# Interface replacements in a nanobody designed against an ImmA/IrrE metallo-endopeptidase

The target is an ImmA/IrrE family metallo-endopeptidase from Micrococcaceae.

Target sequence: MTGPPSGLQRNTPKTYRRTRPDMYNPFTHAEALGLRVVLKDPGHGDDGWYDHQNRTIWLRPGMTYRAQRSTLAHEIVHHQYGDEPTHDPVWHAKREARCNRIAAHRLLKDVDPNDTAGITDMAEWCRIYDVLPWVITTHLERQASVA

Starting nanobody, numbered sequentially along the chain: QVQLVESGGGPVEAGGSLRLSCAASGRTSGISQMAWFRQAPGKEREFLSVLLWKYNLTSIADSVKGRFTMSRDPAKITVYLQMNGLKPEDTAVYYCAAGSRRSPNLGEDPSDYDDWGQGTQVTVSS

The predicted pose of the binder on its target:
Amino acid sequence: MTGPPSGLQRNTPKTYRRTRPDMYNPFTHAEALGLRVVLKDPGHGDDGWYDHQNRTIWLRPGMTYRAQRSTLAHEIVHHQYGDEPTHDPVWHAKREARCNRIAAHRLLKDVDPNDTAGITDMAEWCRIYDVLPWVITTHLERQASVA
Amino acid sequence: QVQLVESGGGPVEAGGSLRLSCAASGRTSGISQMAWFRQAPGKEREFLSVLLWKYNLTSIADSVKGRFTMSRDPAKITVYLQMNGLKPEDTAVYYCAAGSRRSPNLGEDPSDYDDWGQGTQVTVSS
Repeated sequence: MTGPPSGLQRNTPKTYRRTRPDMYNPFTHAEALGLRVVLKDPGHGDDGWYDHQNRTIWLRPGMTYRAQRSTLAHEIVHHQYGDEPTHDPVWHAKREARCNRIAAHRLLKDVDPNDTAGITDMAEWCRIYDVLPWVITTHLERQASVA
Repeated sequence: QVQLVESGGGPVEAGGSLRLSCAASGRTSGISQMAWFRQAPGKEREFLSVLLWKYNLTSIADSVKGRFTMSRDPAKITVYLQMNGLKPEDTAVYYCAAGSRRSPNLGEDPSDYDDWGQGTQVTVSS
């Protein structure tokens, strides 16, 4: 079965955080693009996978909302660039970096940097912005390059 | 080239504390992240913590969260690892690492780091 069981798509209201209206929502974005998003294990320890052939994004079951949000944002970029499987590890690494950069920008472009002022704990930044650590590190790399 | 010198290791009884230091010298202007790893005999090098220098932002591995804390002295290019509640299982050589990489991952892989210290032995007796 490639799609999630219908019961698994329902989050309990108290454990599922809705993306704030003023922040990028990759679930709404995927819907607007006509993409299917299913809870299915990509294998190999991966959190997500874009199935180009079926226009479907797989998210590993059991992830937190911030992991789903971060992972889905990454996989949407694969869709938008028409990425297909490749055996070239250099090309693969370049595409992953591009997808991370674009996803991190979308996820964080509208956040208030004052919300994390003076905070030195990565876990707290992730809680506040509701993203995985790779989103934060990608964002910080981009800002350092501009400077 | 960056030179990294760890200090502060040694024998300690179970339940005790140690503070490790790692001082960087040489061409340090390119350092963007510094990390602590450890390696017990016969095991792979284990990630413990990373500090993103420019932002003073740290992340601690789950296995030691609540017991280990990483910090820095910005006046010197120096990082610290405060280790509390030490257990015999913490016995290992502790390594400091520095890198200029801009990896989207949290820098948990040893290959993310360009320069390494020689290590300092921590031995926790019961």

Every structure and every verdict on binding given here comes from computation, not from experiment.

## CDR3 and the target's helices

The first mutant combines R101I, P104A and L106E in the binder's CDR3. In the starting template, R101 grazes target E141, the P104 backbone hydrogen-bonds to target T137, and L106 rests on target M122 and P133. The mutant is predicted to bind far worse. It cannot be placed reliably on the target, perhaps because a carboxylate suits the nonpolar M122 and P133 poorly, although any of the replacements could contribute.

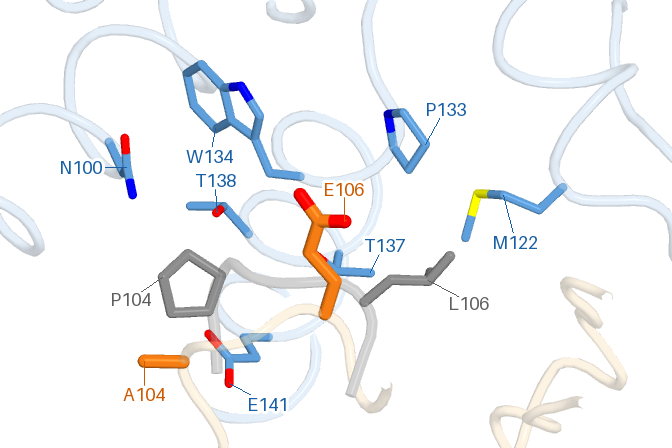
L106E and P104A are overlaid on the template's pose near target M122, P133 and T137, with old side chains gray, new ones orange and target residues blue. The close-ups each come from a single predicted structure, whose polar contacts are dashed; the description keeps to bonds found in a majority of the models.

R102L alters a CDR3 arginine that has no lasting contact with the target. This mutant is predicted to bind better and becomes the template. The leucine lies against target L140 and E141, and its backbone hydrogen-bonds to E141. Covering the nonpolar L140 plausibly accounts for part of the gain.

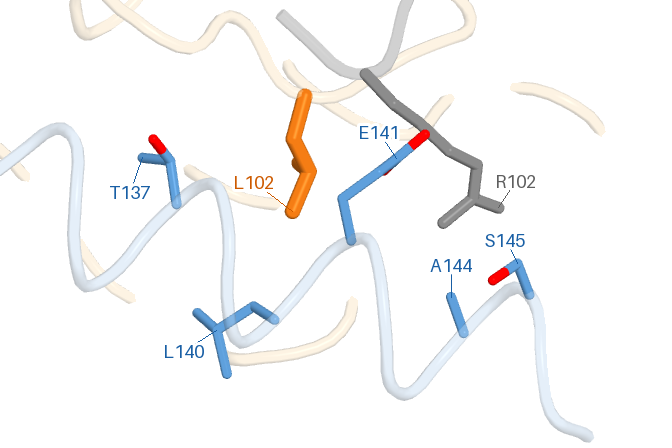
R102L is shown beside target T137, L140, E141 and A144.

## The surface around target T120 and M122

L52H and N56H place two histidines in CDR2, where L52 lightly touches target M122, T137 and L140, and N56 brushes target T120. Predicted binding is far worse, and no dependable binding mode emerges. A polar ring may be a poor substitute for leucine near M122 and L140, but such light contacts do not explain the size of the loss.

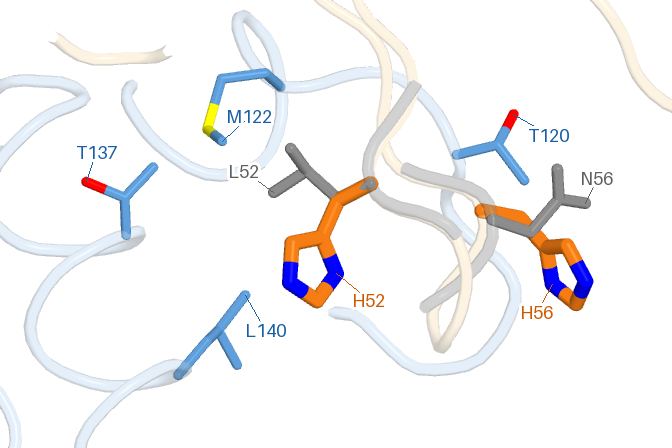
L52H and N56H are superposed on the template's pose near target T120, M122, T137 and L140.

T58S removes a methyl group from a CDR2 residue that pairs its backbone with those of target T120 and M122 and makes a further hydrogen bond to the T120 backbone. The mutant is predicted to bind about as well, and the template keeps T58. Serine preserves all these bonds, which suggests that the methyl adds little.

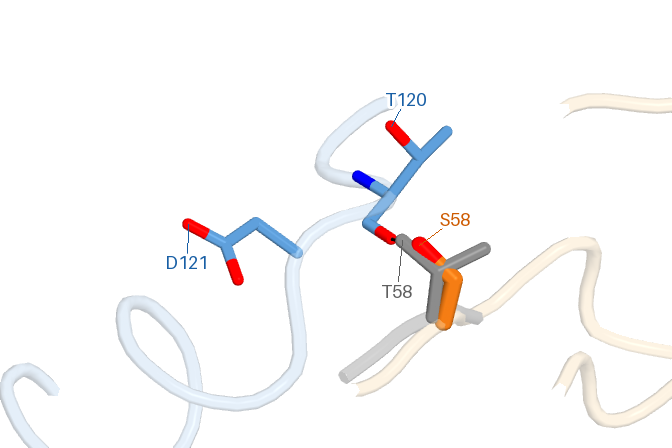
T58S appears with target T120 and D121.

Y55I, S59V and L106W are introduced together. Binder Y55 leans on target L140 and hydrogen-bonds to its backbone, S59 meets target M122, and L106 covers M122 and P133. The combination is predicted to bind far worse, with no reliable placement. Two enlarged side chains may crowd M122, while isoleucine gives up the ring at 55; these effects cannot be separated.

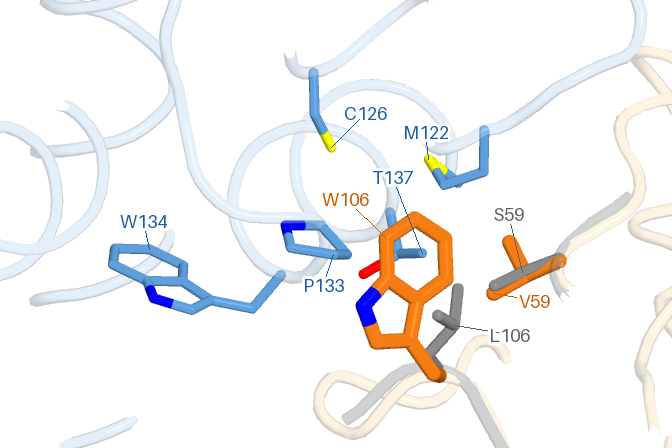
L106W and S59V are laid over the template's pose near target M122, P133 and W134.

L57K replaces a binder leucine nestled among target T120, D121, M122 and W125. With this one replacement, the nanobody is predicted to bind far worse and loses its well-defined position. The likely reason is the cost of burying a charge against methionine and tryptophan.

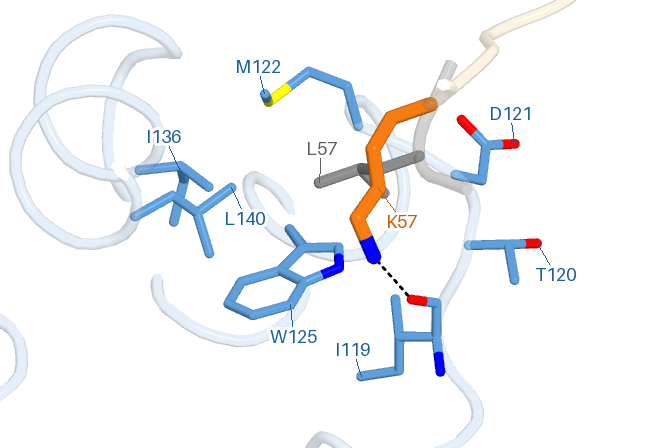
L57K is shown among target T120, D121, M122 and W125.

N56F, L57P and T58V span the same stretch of CDR2: the light contact with target T120, the leucine against M122 and W125, and the backbone pairing. This mutant is also predicted to bind far worse, and its orientation is uncertain. Proline restricts the backbone and could distort the neighbouring hydrogen bonds, while valine lacks the hydroxyl of threonine, but no single cause is isolated.

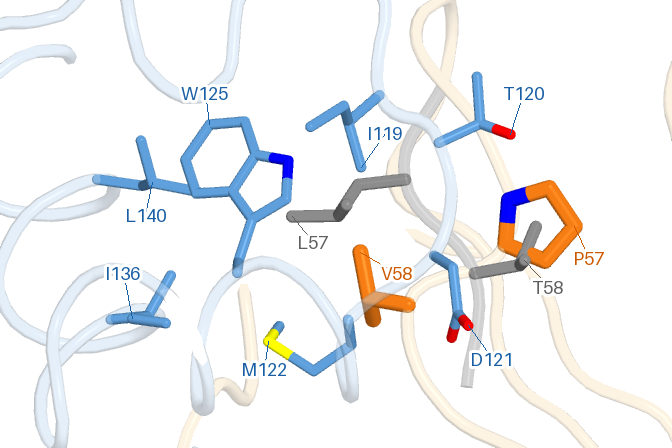
L57P and T58V are overlaid on the template's pose beside target T120, M122 and W125.

L106S shortens the CDR3 side chain that rests on target M122 and P133. Predicted binding is essentially unchanged, and L106 stays in the template. Serine only skims P133, and the hydrogen bond from binder P104 to target T137 disappears. Neither that bond nor the leucine's packing therefore seems essential in this template.

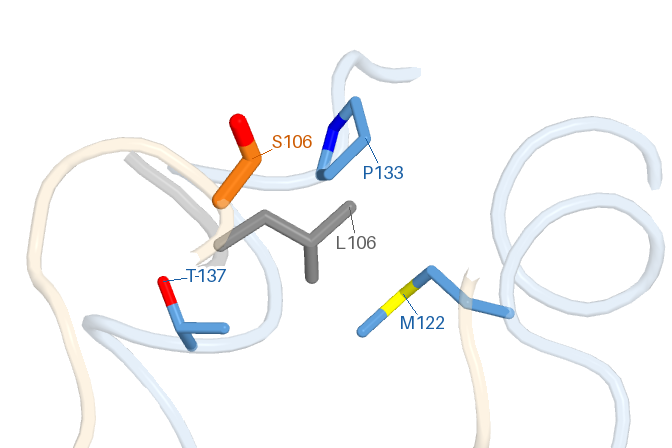
L106S is drawn with target M122, P133 and T137.

## The helix face at target L140 and E141

The next mutant carries Y55F, S59A and the reversion L102R. In the template, Y55 contacts target L140 and bonds to its backbone, S59 touches target M122, and L102 lies on L140 and E141. The mutant is predicted to bind better, and all three replacements enter the template. F55 loses the hydrogen bond but spreads across target L140, E141 and A144; A59 still meets M122, and R102 again has no stable partner. Broader packing by the ring may outweigh the lost leucine contacts, though alanine may also suit M122 better than serine does.

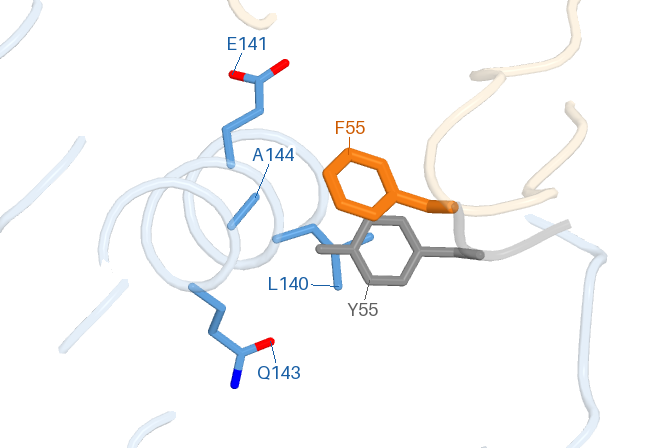
Y55F is shown against target L140, E141 and A144.

F55Y restores the hydroxyl to the ring lying on target L140, E141 and A144, while T58S alters the residue paired with target T120 and M122. Together they give a nanobody predicted to bind worse. Y55 regains its bond to the L140 backbone but leaves E141 and A144, whereas S58 keeps the existing bonds. Since T58S alone is neutral in the earlier template, tyrosine is the likelier cause, suggesting that this helix face rewards packing over that hydrogen bond.

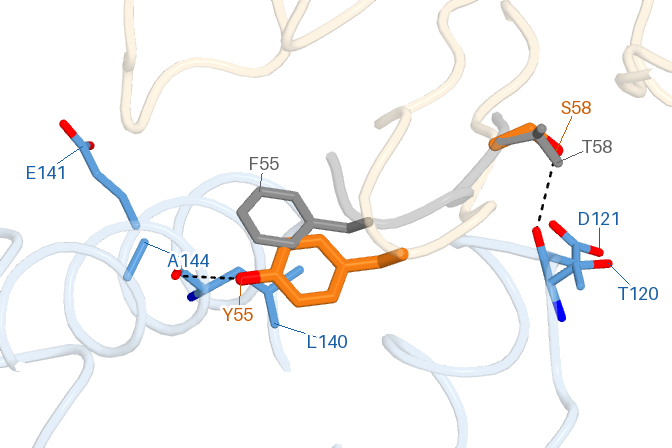
T58S and F55Y appear with target T120, D121, L140, E141 and A144.

N56S, L57I and R101G involve both loops. Binder N56 grazes target T120, L57 contacts target T120, M122 and W125, and in this template R101 rests on target T137 and forms a salt bridge with E141. The mutant is predicted to bind far worse and has no trustworthy docked arrangement. Glycine removes the salt-bridging side chain and may loosen CDR3, although the CDR2 replacements could share the blame.

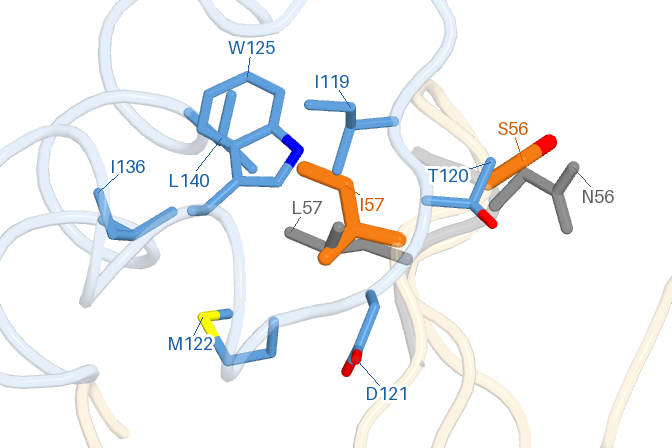
L57I and N56S are shown near target T120, M122 and W125.

## CDR2 between target W125 and A144

F55L and L57Y exchange aromatic and aliphatic character between two binder sites: F55 on target L140, E141 and A144, and L57 on target T120, M122 and W125. Binding is predicted to be far worse, and no convincing complex results. Tyrosine may be too bulky beside W125, and leucine may cover the helix less fully than phenylalanine.

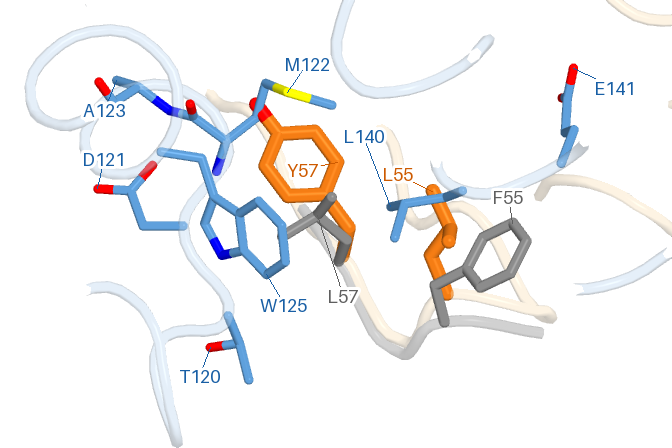
L57Y and F55L are superposed on the template's pose near target M122, W125, L140 and E141.

L57I, A59S and P104Y alter the binder leucine on target T120, M122 and W125, the alanine on M122, and the proline that now lies against target W134 and bonds to T137. This mutant is predicted to bind far worse. I57 keeps M122 and W125, and S59 keeps M122, but Y104 abandons both partners for target A97. That shift points tentatively to a CDR3 reshaped by the loss of proline.

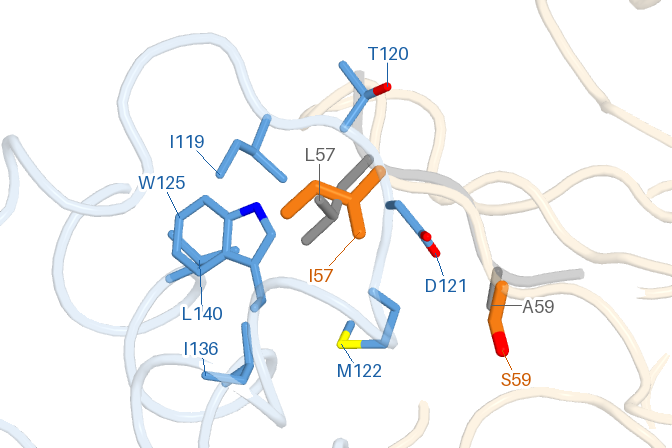
L57I and A59S are drawn beside target T120, M122 and W125.

L57I is next paired with T58S, at the adjacent binder positions that lie against target T120, M122 and W125 and pair with the target backbone. The mutant is predicted to bind better and becomes the template. I57 retains M122 and W125 but no longer rests on T120, while S58 conserves the hydrogen bonds. The contacts do not explain the gain, though moving the β-branch from 58 to 57 may ease the local fit. Isoleucine is evidently tolerated, so the earlier losses involving L57I probably depend on its companions.

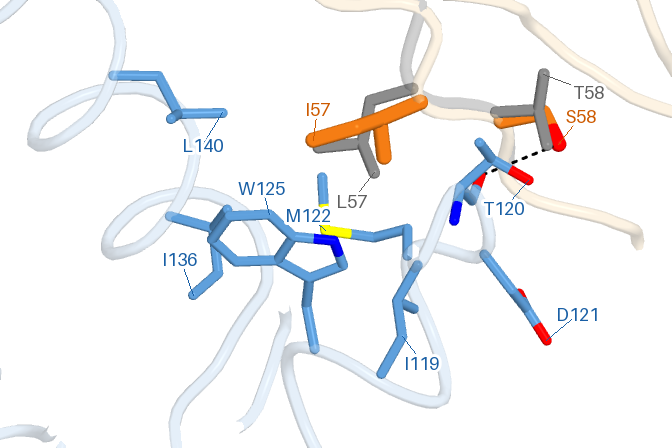
L57I and T58S are shown with target T120, D121, M122 and W125.

K54R and N56G replace a binder lysine resting on target A144 and the asparagine that brushes target T120. The mutant is predicted to bind about equally well, so the template is retained. R54 forms a salt bridge with target E141, and G56 remains in marginal contact with T120. The new ion pair may merely offset the lost packing on A144.

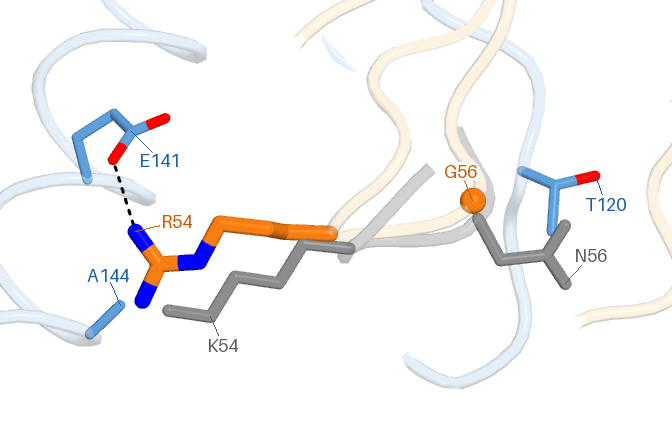
K54R and N56G appear near target T120, E141 and A144.

## The interface as a whole

The best design carries Y55F, L57I, T58S and S59A, all in CDR2. It is predicted to bind far better than the starting nanobody, with a confidently modelled interface.

Final sequence: QVQLVESGGGPVEAGGSLRLSCAASGRTSGISQMAWFRQAPGKEREFLSVLLWKFNISAIADSVKGRFTMSRDPAKITVYLQMNGLKPEDTAVYYCAAGSRRSPNLGEDPSDYDDWGQGTQVTVSS

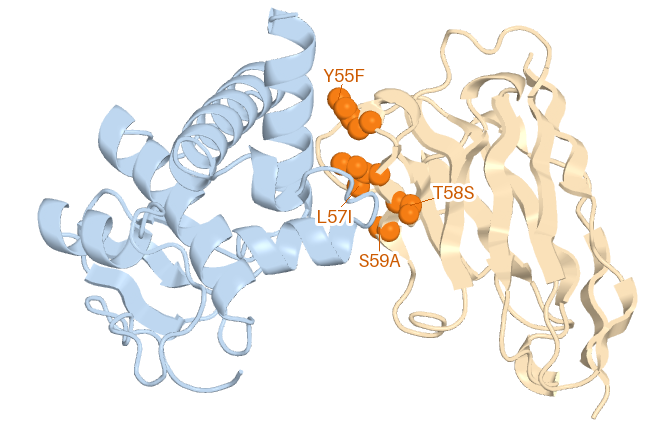
The final complex is shown with the target pale blue, the binder pale orange and the side chains that differ from the start as orange spheres.

The predictions favor a binder whose CDR2 pairs with the backbone of target T120 and M122 through position 58, where serine and threonine make the same bonds. Around this pairing they favor nonpolar side chains: phenylalanine at 55 across target L140, E141 and A144, a branched aliphatic residue at 57 against M122 and W125, and alanine at 59 on M122, although its separate contribution is unknown. Isoleucine at 57 with serine at 58 is the best pairing tried. In CDR3, the favored design keeps R101 on target T137 and P104 on W134, while binder positions 54, 56 and 106 accept at least some variation.

The clearest thing to avoid is lysine at 57, and by inference other charges there. Proline or tyrosine at 57, histidine at 52, glutamate or tryptophan at 106, and loss of R101 or P104 also warrant caution, though their large predicted losses are seen only alongside other replacements.